How does a binder grip a surface that offers so little to hold? The site considered here, on a Rap1a immunity protein domain-containing protein from Phenylobacterium, is a patch of helices and loops rich in alanine, with a few larger nonpolar side chains and scattered charges. A binder must cover those small groups closely while giving any buried polar atoms a partner. Nothing here has been assayed: all structures and effects on binding are a model's predictions.

Target sequence: MLWLMALTVVTALPPPVPTHPGFVDAAQLAAICSADGPEAEGPRALCLGYVTGAVDQLLARVPGRRPATVCPPADLTPKAAVDAVMRYARFAATGKGIGAADFVRFALERAYPCPVDRSRR

Starting binder, a nanobody: EVQLVESGGGLVQAGESLRLSCAASGSIADFDIVGWYRQPPGKQREGVAAIVLGVIIFYAESVKGRFAISKANAKNTVYLQMNSLRPEDTAVYYCKVQIAIDSYWGQGTQVTVSS

Structure prediction before any mutation:
């Protein structure tokens, strides 16, 4: 009796606050970035716009922000960023549960890792 | 795996209409890209129309205003309504769907538009 009442108190916790999942998931991004054929201009433009926006946000300097996890060359091109995303997509192929912005970050972390922190030497 | 079967092709006169259907196997409700491609005689395959991320529609300039792509998710079917057909629309028409980096093609259906 008292033992069952303790279980009901645990199950009465408020539900988690809903979070917006983002507008584009990794599978959708992979689809538009891998569109092929001579008429692929539209989907490829969507890909380029999304990836460059995500990278710009990722690299934005914000006071108090966590240390950088992506260290690309100063001359990183939009094409190189898309290519990094596409290389990552070939072995992370089922990304339906992953937001596209996180997917871009993971791809760039793999392609352009930051140097080891030398202060720990 | 997705299997696609096109239907609705045939021989028509210039100015007439056709409606192509593409039935997808299985219960895939969310294709990331669905589209129609065509291969005219002696030419490379070219894009005709696409629905991207379920909301953005692209058309080749040569078909804009004459063709309309749509889909019925409950039926796993993609449609291409082709109005005001011209002899240059003569081609094998292919349905294509894409889920992430994986593409699936139908077998094609012949459309022939006579003068």
């Amino acid at each position: 009796m008292l033992w069952l009442m303790a279980l009901t108190v645990v199950t009465a916790l408020p539900p988690p606050v809903p979070t917006h999942p983002g507008f584009v998931d990794a599978a959708q991004l992979a689809a538009i970035c891998s569109a092929d054929g001579p008429e692929a201009e539209g989907p490829r433009a969507l890909c380029l716009g999304y990836v460059t926006g995500a990278v710009d946000q990722l690299l934005a300097r914000v006071p108090g922000r966590r240390p950088a996890t992506v260290c690309p060359p100063a001359d990183l091109t939009p094409k190189a960023a898309v290519d990094a995303v596409m290389r990552y997509a070939r072995f992370a192929a089922t990304g339906k549960g992953i937001g596209a912005a996180d997917f871009v970050r993971f791809a760039l972390e793999r392609a352009y890792p930051c140097p080891v922190d030398r202060s720990r030497r | 795996e997705v299997q696609l079967v096109e239907s609705g092709g045939g021989l028509v006169q210039a100015g007439e209409s056709l409606r192509l259907s593409c039935a997808a196997s299985g219960s895939i409700a969310d294709f990331d890209i669905v589209g129609w491609y065509r291969q005219p005689p002696g030419k490379q395959r070219e894009g005709v129309a696409a629905i991207v991320l379920g909301v953005i529609i692209f058309y080749a300039e040569s078909v804009k205003g004459r063709f309309a792509i749509s889909k019925a998710n409950a039926k796993n079917t993609v449609y291409l309504q082709m109005n005001s057909l011209r002899p240059e629309d003569t081609a094998v028409y292919y349905c294509k769907v894409q889920i992430a980096i994986d593409s699936y093609w139908g077998q094609g259906t012949q459309v022939t538009v006579s003068s």

Numbering runs sequentially along each chain, not by an antibody scheme. Mutations are always in the binder, and each design is compared with the template, the best design so far, which begins as the starting nanobody.

Problem. The binder's Asp32, in CDR1, touches target Gln28 and Ala31 and forms a salt bridge with target Lys96. In CDR3, Ala100 and Ile101 rest on target Ala27 and Ala30. Is any binding penalty predicted from D32H+A100W+I101F?

Solution. Yes, a large one. The model cannot place this binder reliably. Losing a charge pair while fitting in three rings may be too much, though the causes cannot be separated.

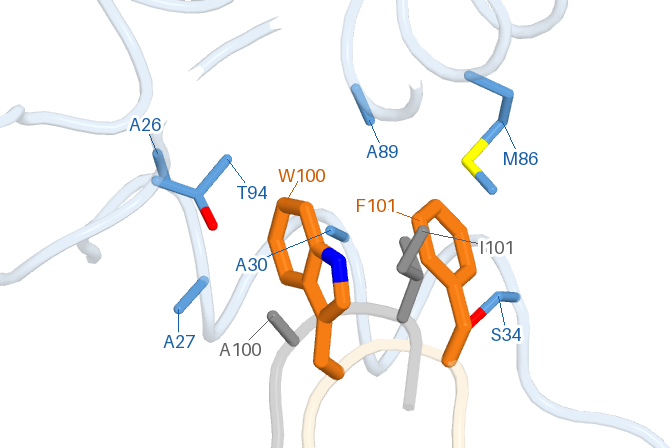
A100W+I101F near target Ala27, Ala30 and Ala89, with old side chains gray, new ones orange and target residues blue. Only one of the repeated predictions is pictured each time, with dashes for its possible hydrogen bonds; a bond that most other predictions lack is treated as absent in the text.

Problem. Binder Asp32 pairs with target Lys96, and Ile56 in CDR2 lies against target Leu46. If you tried D32Y+I56T, what would you expect for binding?

Solution. A steep predicted decline, with no dependable pose. Tyrosine lacks the negative charge and threonine offers leucine less nonpolar surface; either could matter.

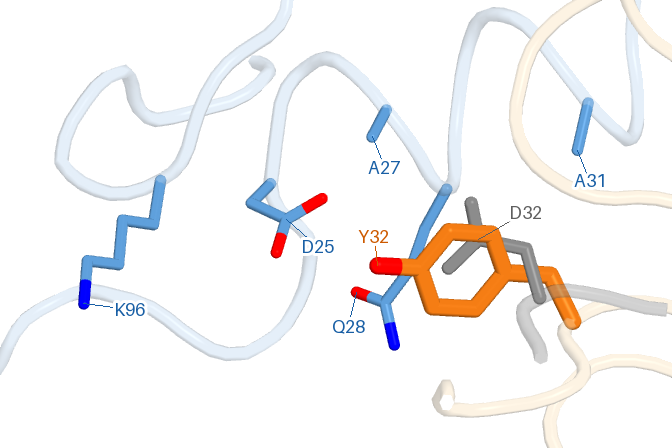
D32Y near target Asp25, Gln28 and Lys96.

Problem. Val52 in CDR2 contacts target Leu46. Gln98 in CDR3 sits against target Ala31, hydrogen bonding to its backbone and to target Ser34. Classify predicted binding with V52W+Q98H as increased, decreased or unchanged.

Solution. Greatly decreased, and the binder's position becomes uncertain. Tryptophan may not fit, and a rigid histidine ring may not reach both of glutamine's partners.

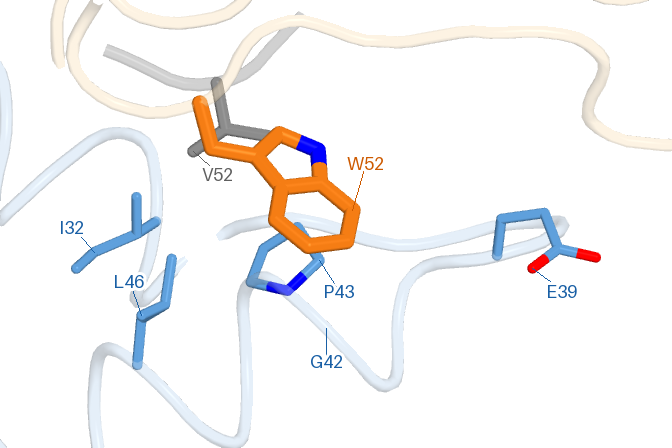
V52W near target Ile32, Pro43 and Leu46.

Problem. Ile33 in CDR1 touches target Ala31 and Ile32, while Leu53 in CDR2 touches target Gln28 and Ile32. Is predicted binding diminished in the I33L+L53I variant?

Solution. No, it is enhanced, and this design becomes the template. Leu33 only grazes target Ala31 and Ala35, but Ile53 adds target Val24 to the contacts at its position. Binder Val52 gains target Ile32, and binder Ile101 gains target Ser34 and Arg90, while binder Ile56 loosens from target Leu46. Both mutations merely move a branch point, so the pair probably helps by letting the surfaces settle together more closely.

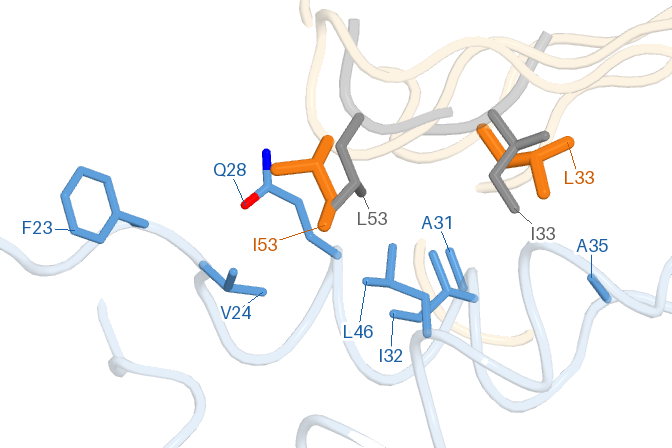
I33L+L53I near target Val24, Gln28, Ala31 and Ile32.

Problem. Binder Ile53 now covers target Val24, Gln28 and Ile32; Ala100 meets target Ala27; and Ile101 spans target Ala30, Ser34, Ala89 and Arg90. How is I53V+A100E+I101Q predicted to change affinity?

Solution. It probably lowers it sharply, and no trustworthy complex emerges. Trimming one nonpolar side chain and setting two polar ones against alanines plausibly weakens the packing.

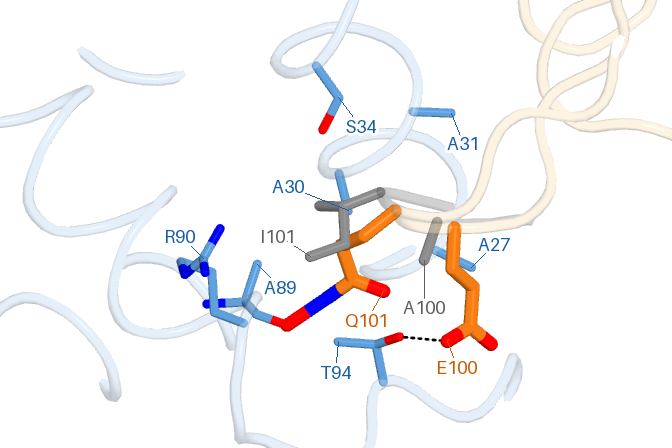
A100E+I101Q near target Ala27, Ala30, Ala89 and Arg90.

Problem. Binder Asp32 touches target Ala27 and Gln28 and pairs with target Lys96, but also lies near the like charge of target Asp25. Binder Ala100 touches only target Ala27. Any predicted penalty from D32N+A100W?

Solution. Yes, a penalty. Asn32 keeps the packing and escapes the repulsion, but gives up the salt bridge. Trp100 spreads across target Ala26, Ala27, Ala30, Ala89, Ala93, Thr94, Gly95 and Phe103. Either the charge pair is worth more than this added surface, or the large ring carries a cost of its own.

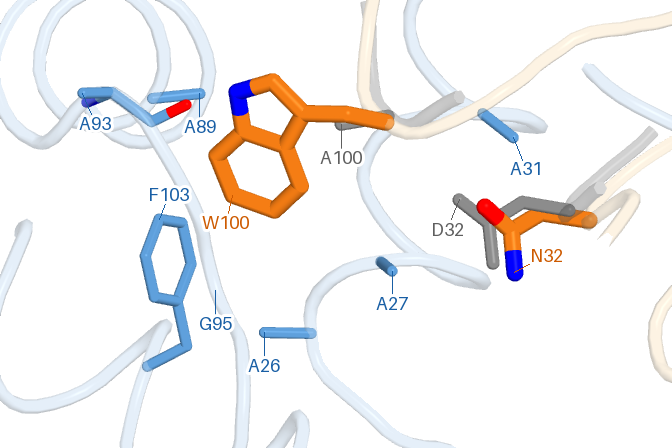
D32N+A100W near target Ala27, Ala31, Ala89 and Phe103.

Problem. Phe58 in CDR2 lies over target Gly42 and Pro43, while binder Ala100 and Ile101 cover the patch around target Ala27 and Ala30. What would you anticipate for binding from F58Y+A100G+I101L?

Solution. A large predicted decline, without a settled pose. The changes look mild, but an added hydroxyl may lack a partner, glycine may loosen CDR3, and leucine branches differently.

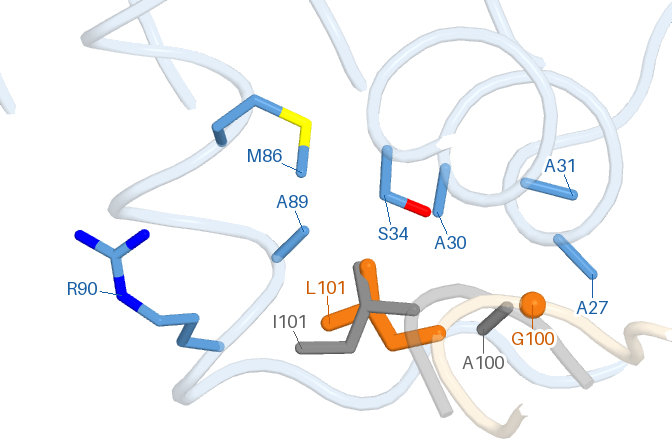
A100G+I101L near target Ala27, Ala30 and Arg90.

Problem. Binder Phe58 covers target Gly42 and Pro43, and binder Gln98 hydrogen bonds to target Ser34 and the Ala31 backbone. With F58W+Q98E, is computed binding increased, decreased or unchanged?

Solution. Much decreased; the model finds no convincing way to dock it. Glutamate has glutamine's shape but cannot donate a hydrogen bond, and it brings negative charge toward target Asp36. The larger ring at binder position 58 may share the blame.

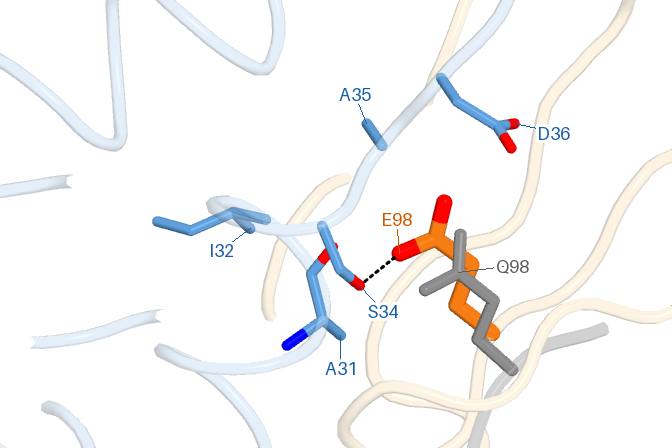
Q98E near target Ala31, Ser34 and Asp36.

Problem. Binder Ile56 just brushes target Leu46, and binder Ile101 contacts target Ala30, Ser34, Ala89 and Arg90. Does I56K+I101L diminish predicted binding?

Solution. Yes, it does. Lys56 finds no lasting partner, and Leu101 trades target Ser34 for Met86. Binder Ile53 gains a backbone hydrogen bond to target Gln28 but stops packing against it and target Val24. The new bond apparently fails to repay the lost nonpolar contact.

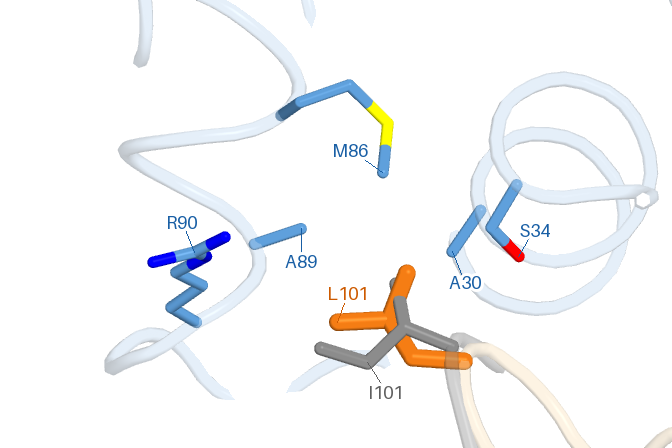
I101L near target Ala30, Ser34, Met86 and Arg90.

Problem. Binder Ile53 nestles against target Val24, Gln28 and Ile32, and binder Phe58 against target Gly42 and Pro43. How might I53Y+F58I change modelled affinity?

Solution. It probably lowers it greatly, leaving the binding geometry unresolved. Tyrosine may crowd its site, while isoleucine lacks the flat face that suits glycine and proline.

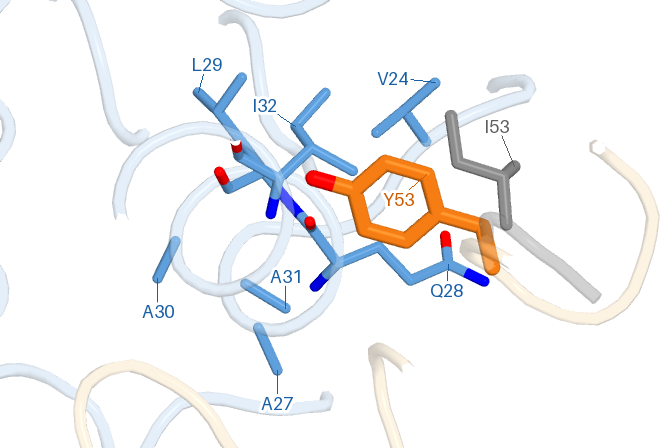
I53Y, laid onto the template's pose, near target Val24, Gln28 and Ile32.

Problem. Binder Asp32 pairs with target Lys96, Ala100 touches target Ala27, and Gly54 in CDR2 has no regular partner. Is a binding penalty predicted from D32N+G54N+A100W?

Solution. Yes. Asn32 retains only target Ala27, and Asn54 skims target Gln28. Trp100 again covers a broad patch, now with a hydrogen bond to the backbone of target Ala89. Adding G54N does not rescue D32N+A100W, which still lacks the salt bridge.

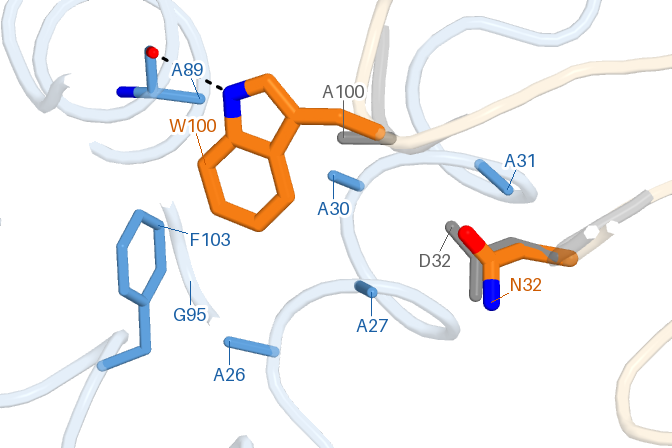
D32N+A100W near target Ala27, Ala31, Ala89 and Phe103.

Problem. Asp30 in CDR1 makes no persistent contact, binder Asp32 pairs with target Lys96, and binder Ile53 touches target Val24, Gln28 and Ile32. If you tried D30E+D32N+I53F, what would you expect?

Solution. A decline in predicted binding. Glu30 stays unengaged, Phe53 keeps isoleucine's partners, and binder Leu33 gains target Pro43. Asn32 touches target Ala27, Gln28 and Ala31. With packing preserved and no Trp100 present, the missing salt bridge is the leading suspect.

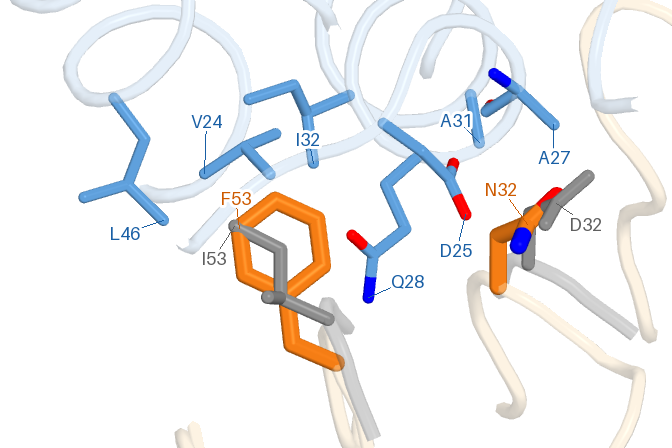
D32N+I53F near target Val24, Asp25, Gln28 and Ile32.

Problem. Binder Ile28 in CDR1, and Gly54 and Val55 in CDR2, make no consistent contact with the target. Classify the predicted effect of I28L+G54N+V55S on binding.

Solution. Increased, and this design becomes the template. Leu28 and Ser55 remain unengaged, and Asn54 lightly touches target Gln28. These contacts do not explain the gain. Loop shape, or swapping an unused valine for a water-friendly serine, might contribute, but no single mutation can be credited.

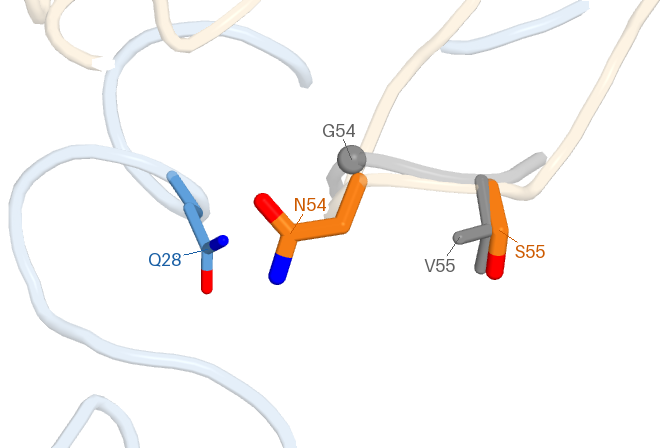
G54N+V55S near target Gln28.

Problem. Binder Asp32 still pairs with target Lys96, and binder Val52 sits against target Ile32 and Pro43. Is predicted binding diminished in the D32H+V52F variant?

Solution. Yes, severely. His32 touches target Ala27, Gln28 and Ala31 but forms no salt bridge, and Phe52 reaches only what valine did. Binder Ile53 picks up target Ile32, while the framework's Tyr37 leaves target Asp36. The extra bulk may shift the binder, compounding the loss of charge.

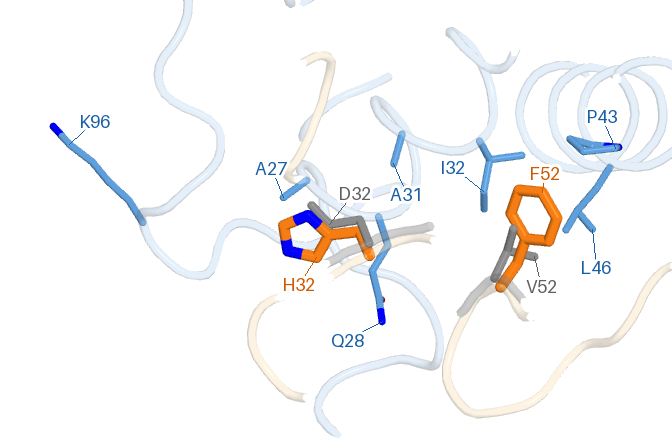
D32H+V52F near target Gln28, Ile32, Pro43 and Lys96.

Problem. In this template, binder Ile56 contacts target Leu46, and binder Phe58 covers target Gly42, Pro43 and Leu46. How does I56F+F58M change computed affinity?

Solution. It probably lowers it substantially. Phe56 keeps target Leu46, but Met58 loses it, and binder Val52 parts from target Pro43. A ring at position 56 apparently cannot stand in for one at 58.

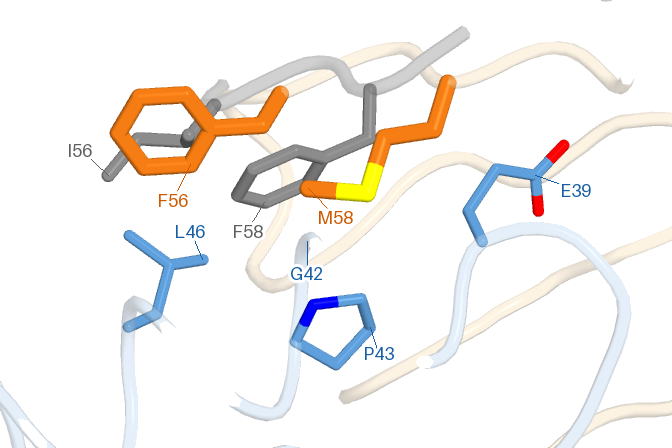
I56F+F58M near target Gly42, Pro43 and Leu46.

Problem. Binder Ile53 touches target Val24 and Gln28, Ile56 touches target Leu46, and Ile101 touches target Ala30, Ser34, Ala89 and Arg90. Any predicted penalty from I53L+I56F+I101L?

Solution. Yes, a heavy one. Leu53 exchanges target Val24 for Ile32, Phe56 keeps target Leu46, and Leu101 loses target Ser34. Binder Asp32 slides from target Ala27 to Ala31, and binder Tyr37 and Val52 lose target Asp36 and Ile32, respectively. All three replacements are hydrophobic, which suggests that shape matters too.

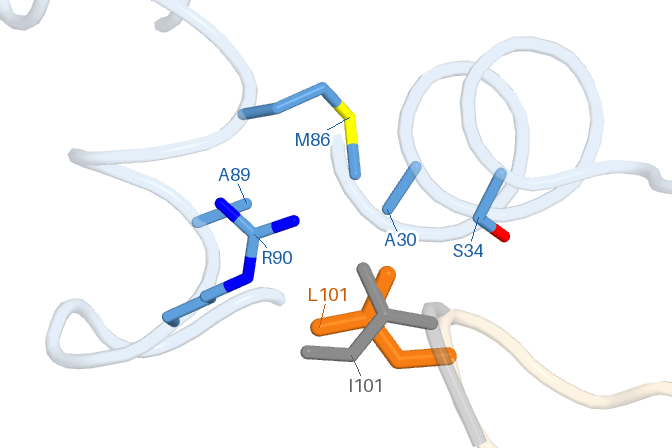
I101L near target Ala30, Ser34, Ala89 and Arg90.

Problem. Binder Val52 meets target Ile32 and Pro43, and binder Ile56 meets target Leu46. What would you anticipate for binding from V52I+I56V?

Solution. A large predicted decline. Ile52 keeps only target Ile32, and the shorter Val56 falls out of contact. Binder Ala60 gains target Glu39 as binder Tyr37 loses target Asp36. Moving a single carbon between positions seems enough to unsettle the fit.

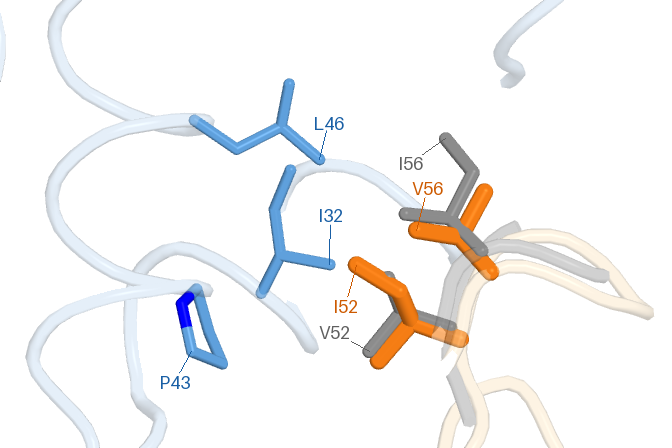
V52I+I56V near target Ile32, Pro43 and Leu46.

Problem. Binder Leu33 lightly brushes target Ala31, Ala35 and Pro43, while binder Phe58 covers target Gly42, Pro43 and Leu46. With L33V+F58E, is predicted binding increased, decreased or unchanged?

Solution. Strongly decreased, with no credible pose. Glutamate puts a charge on a nonpolar patch near target Glu39, a likely liability, although the smaller Val33 may also contribute.

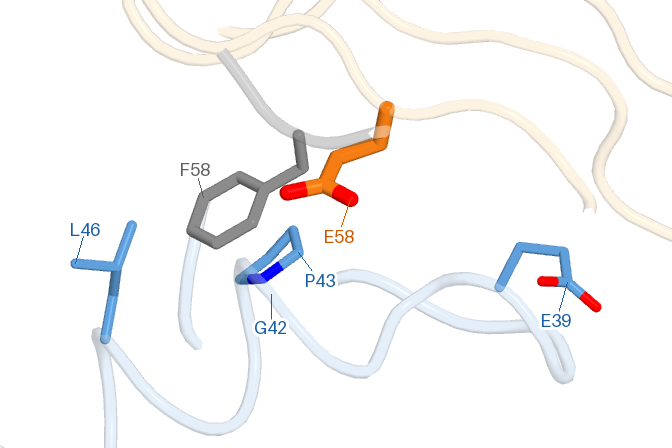
F58E near target Glu39, Gly42, Pro43 and Leu46.

The best design overall carries I33L+L53I and I28L+G54N+V55S. It is predicted to bind far better than the starting nanobody, with moderate confidence in the modelled interface.

Final sequence: EVQLVESGGGLVQAGESLRLSCAASGSLADFDLVGWYRQPPGKQREGVAAIVINSIIFYAESVKGRFAISKANAKNTVYLQMNSLRPEDTAVYYCKVQIAIDSYWGQGTQVTVSS

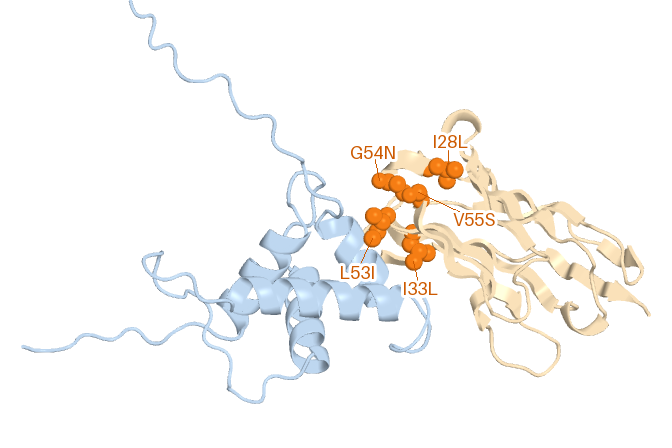
The whole final complex, with the target pale blue, the binder pale orange and side chains that differ from the start as orange spheres.

What, then, does this target want? The predictions favor closely fitted nonpolar side chains held between polar anchors. Among the anchors, they favor binder Asp32 opposite target Lys96, despite the nearby target Asp25, and binder Gln98, whose amide bonds to target Ser34 and the Ala31 backbone. Binder Lys96 also pairs with target Asp36, which binder Tyr37 touches, though neither binder position is tested by mutation.

In CDR2, the predictions favor compact, branched Val52, Ile53 and Ile56 against target Val24, Gln28, Ile32, Pro43 and Leu46, with the flat ring of Phe58 over target Gly42, Pro43 and Leu46. In CDR3, they favor a small Ala100 against target Ala27, and Ile101 across target Ala30, Ser34, Ala89 and Arg90.

They disfavor removing the charge at binder position 32, placing polar groups on the nonpolar patches, and adding large rings simply to gain contact. Because every design combines mutations, these preferences remain inferences, but the predicted gains come from subtle reshaping and from changes at the rim that leave the anchors intact.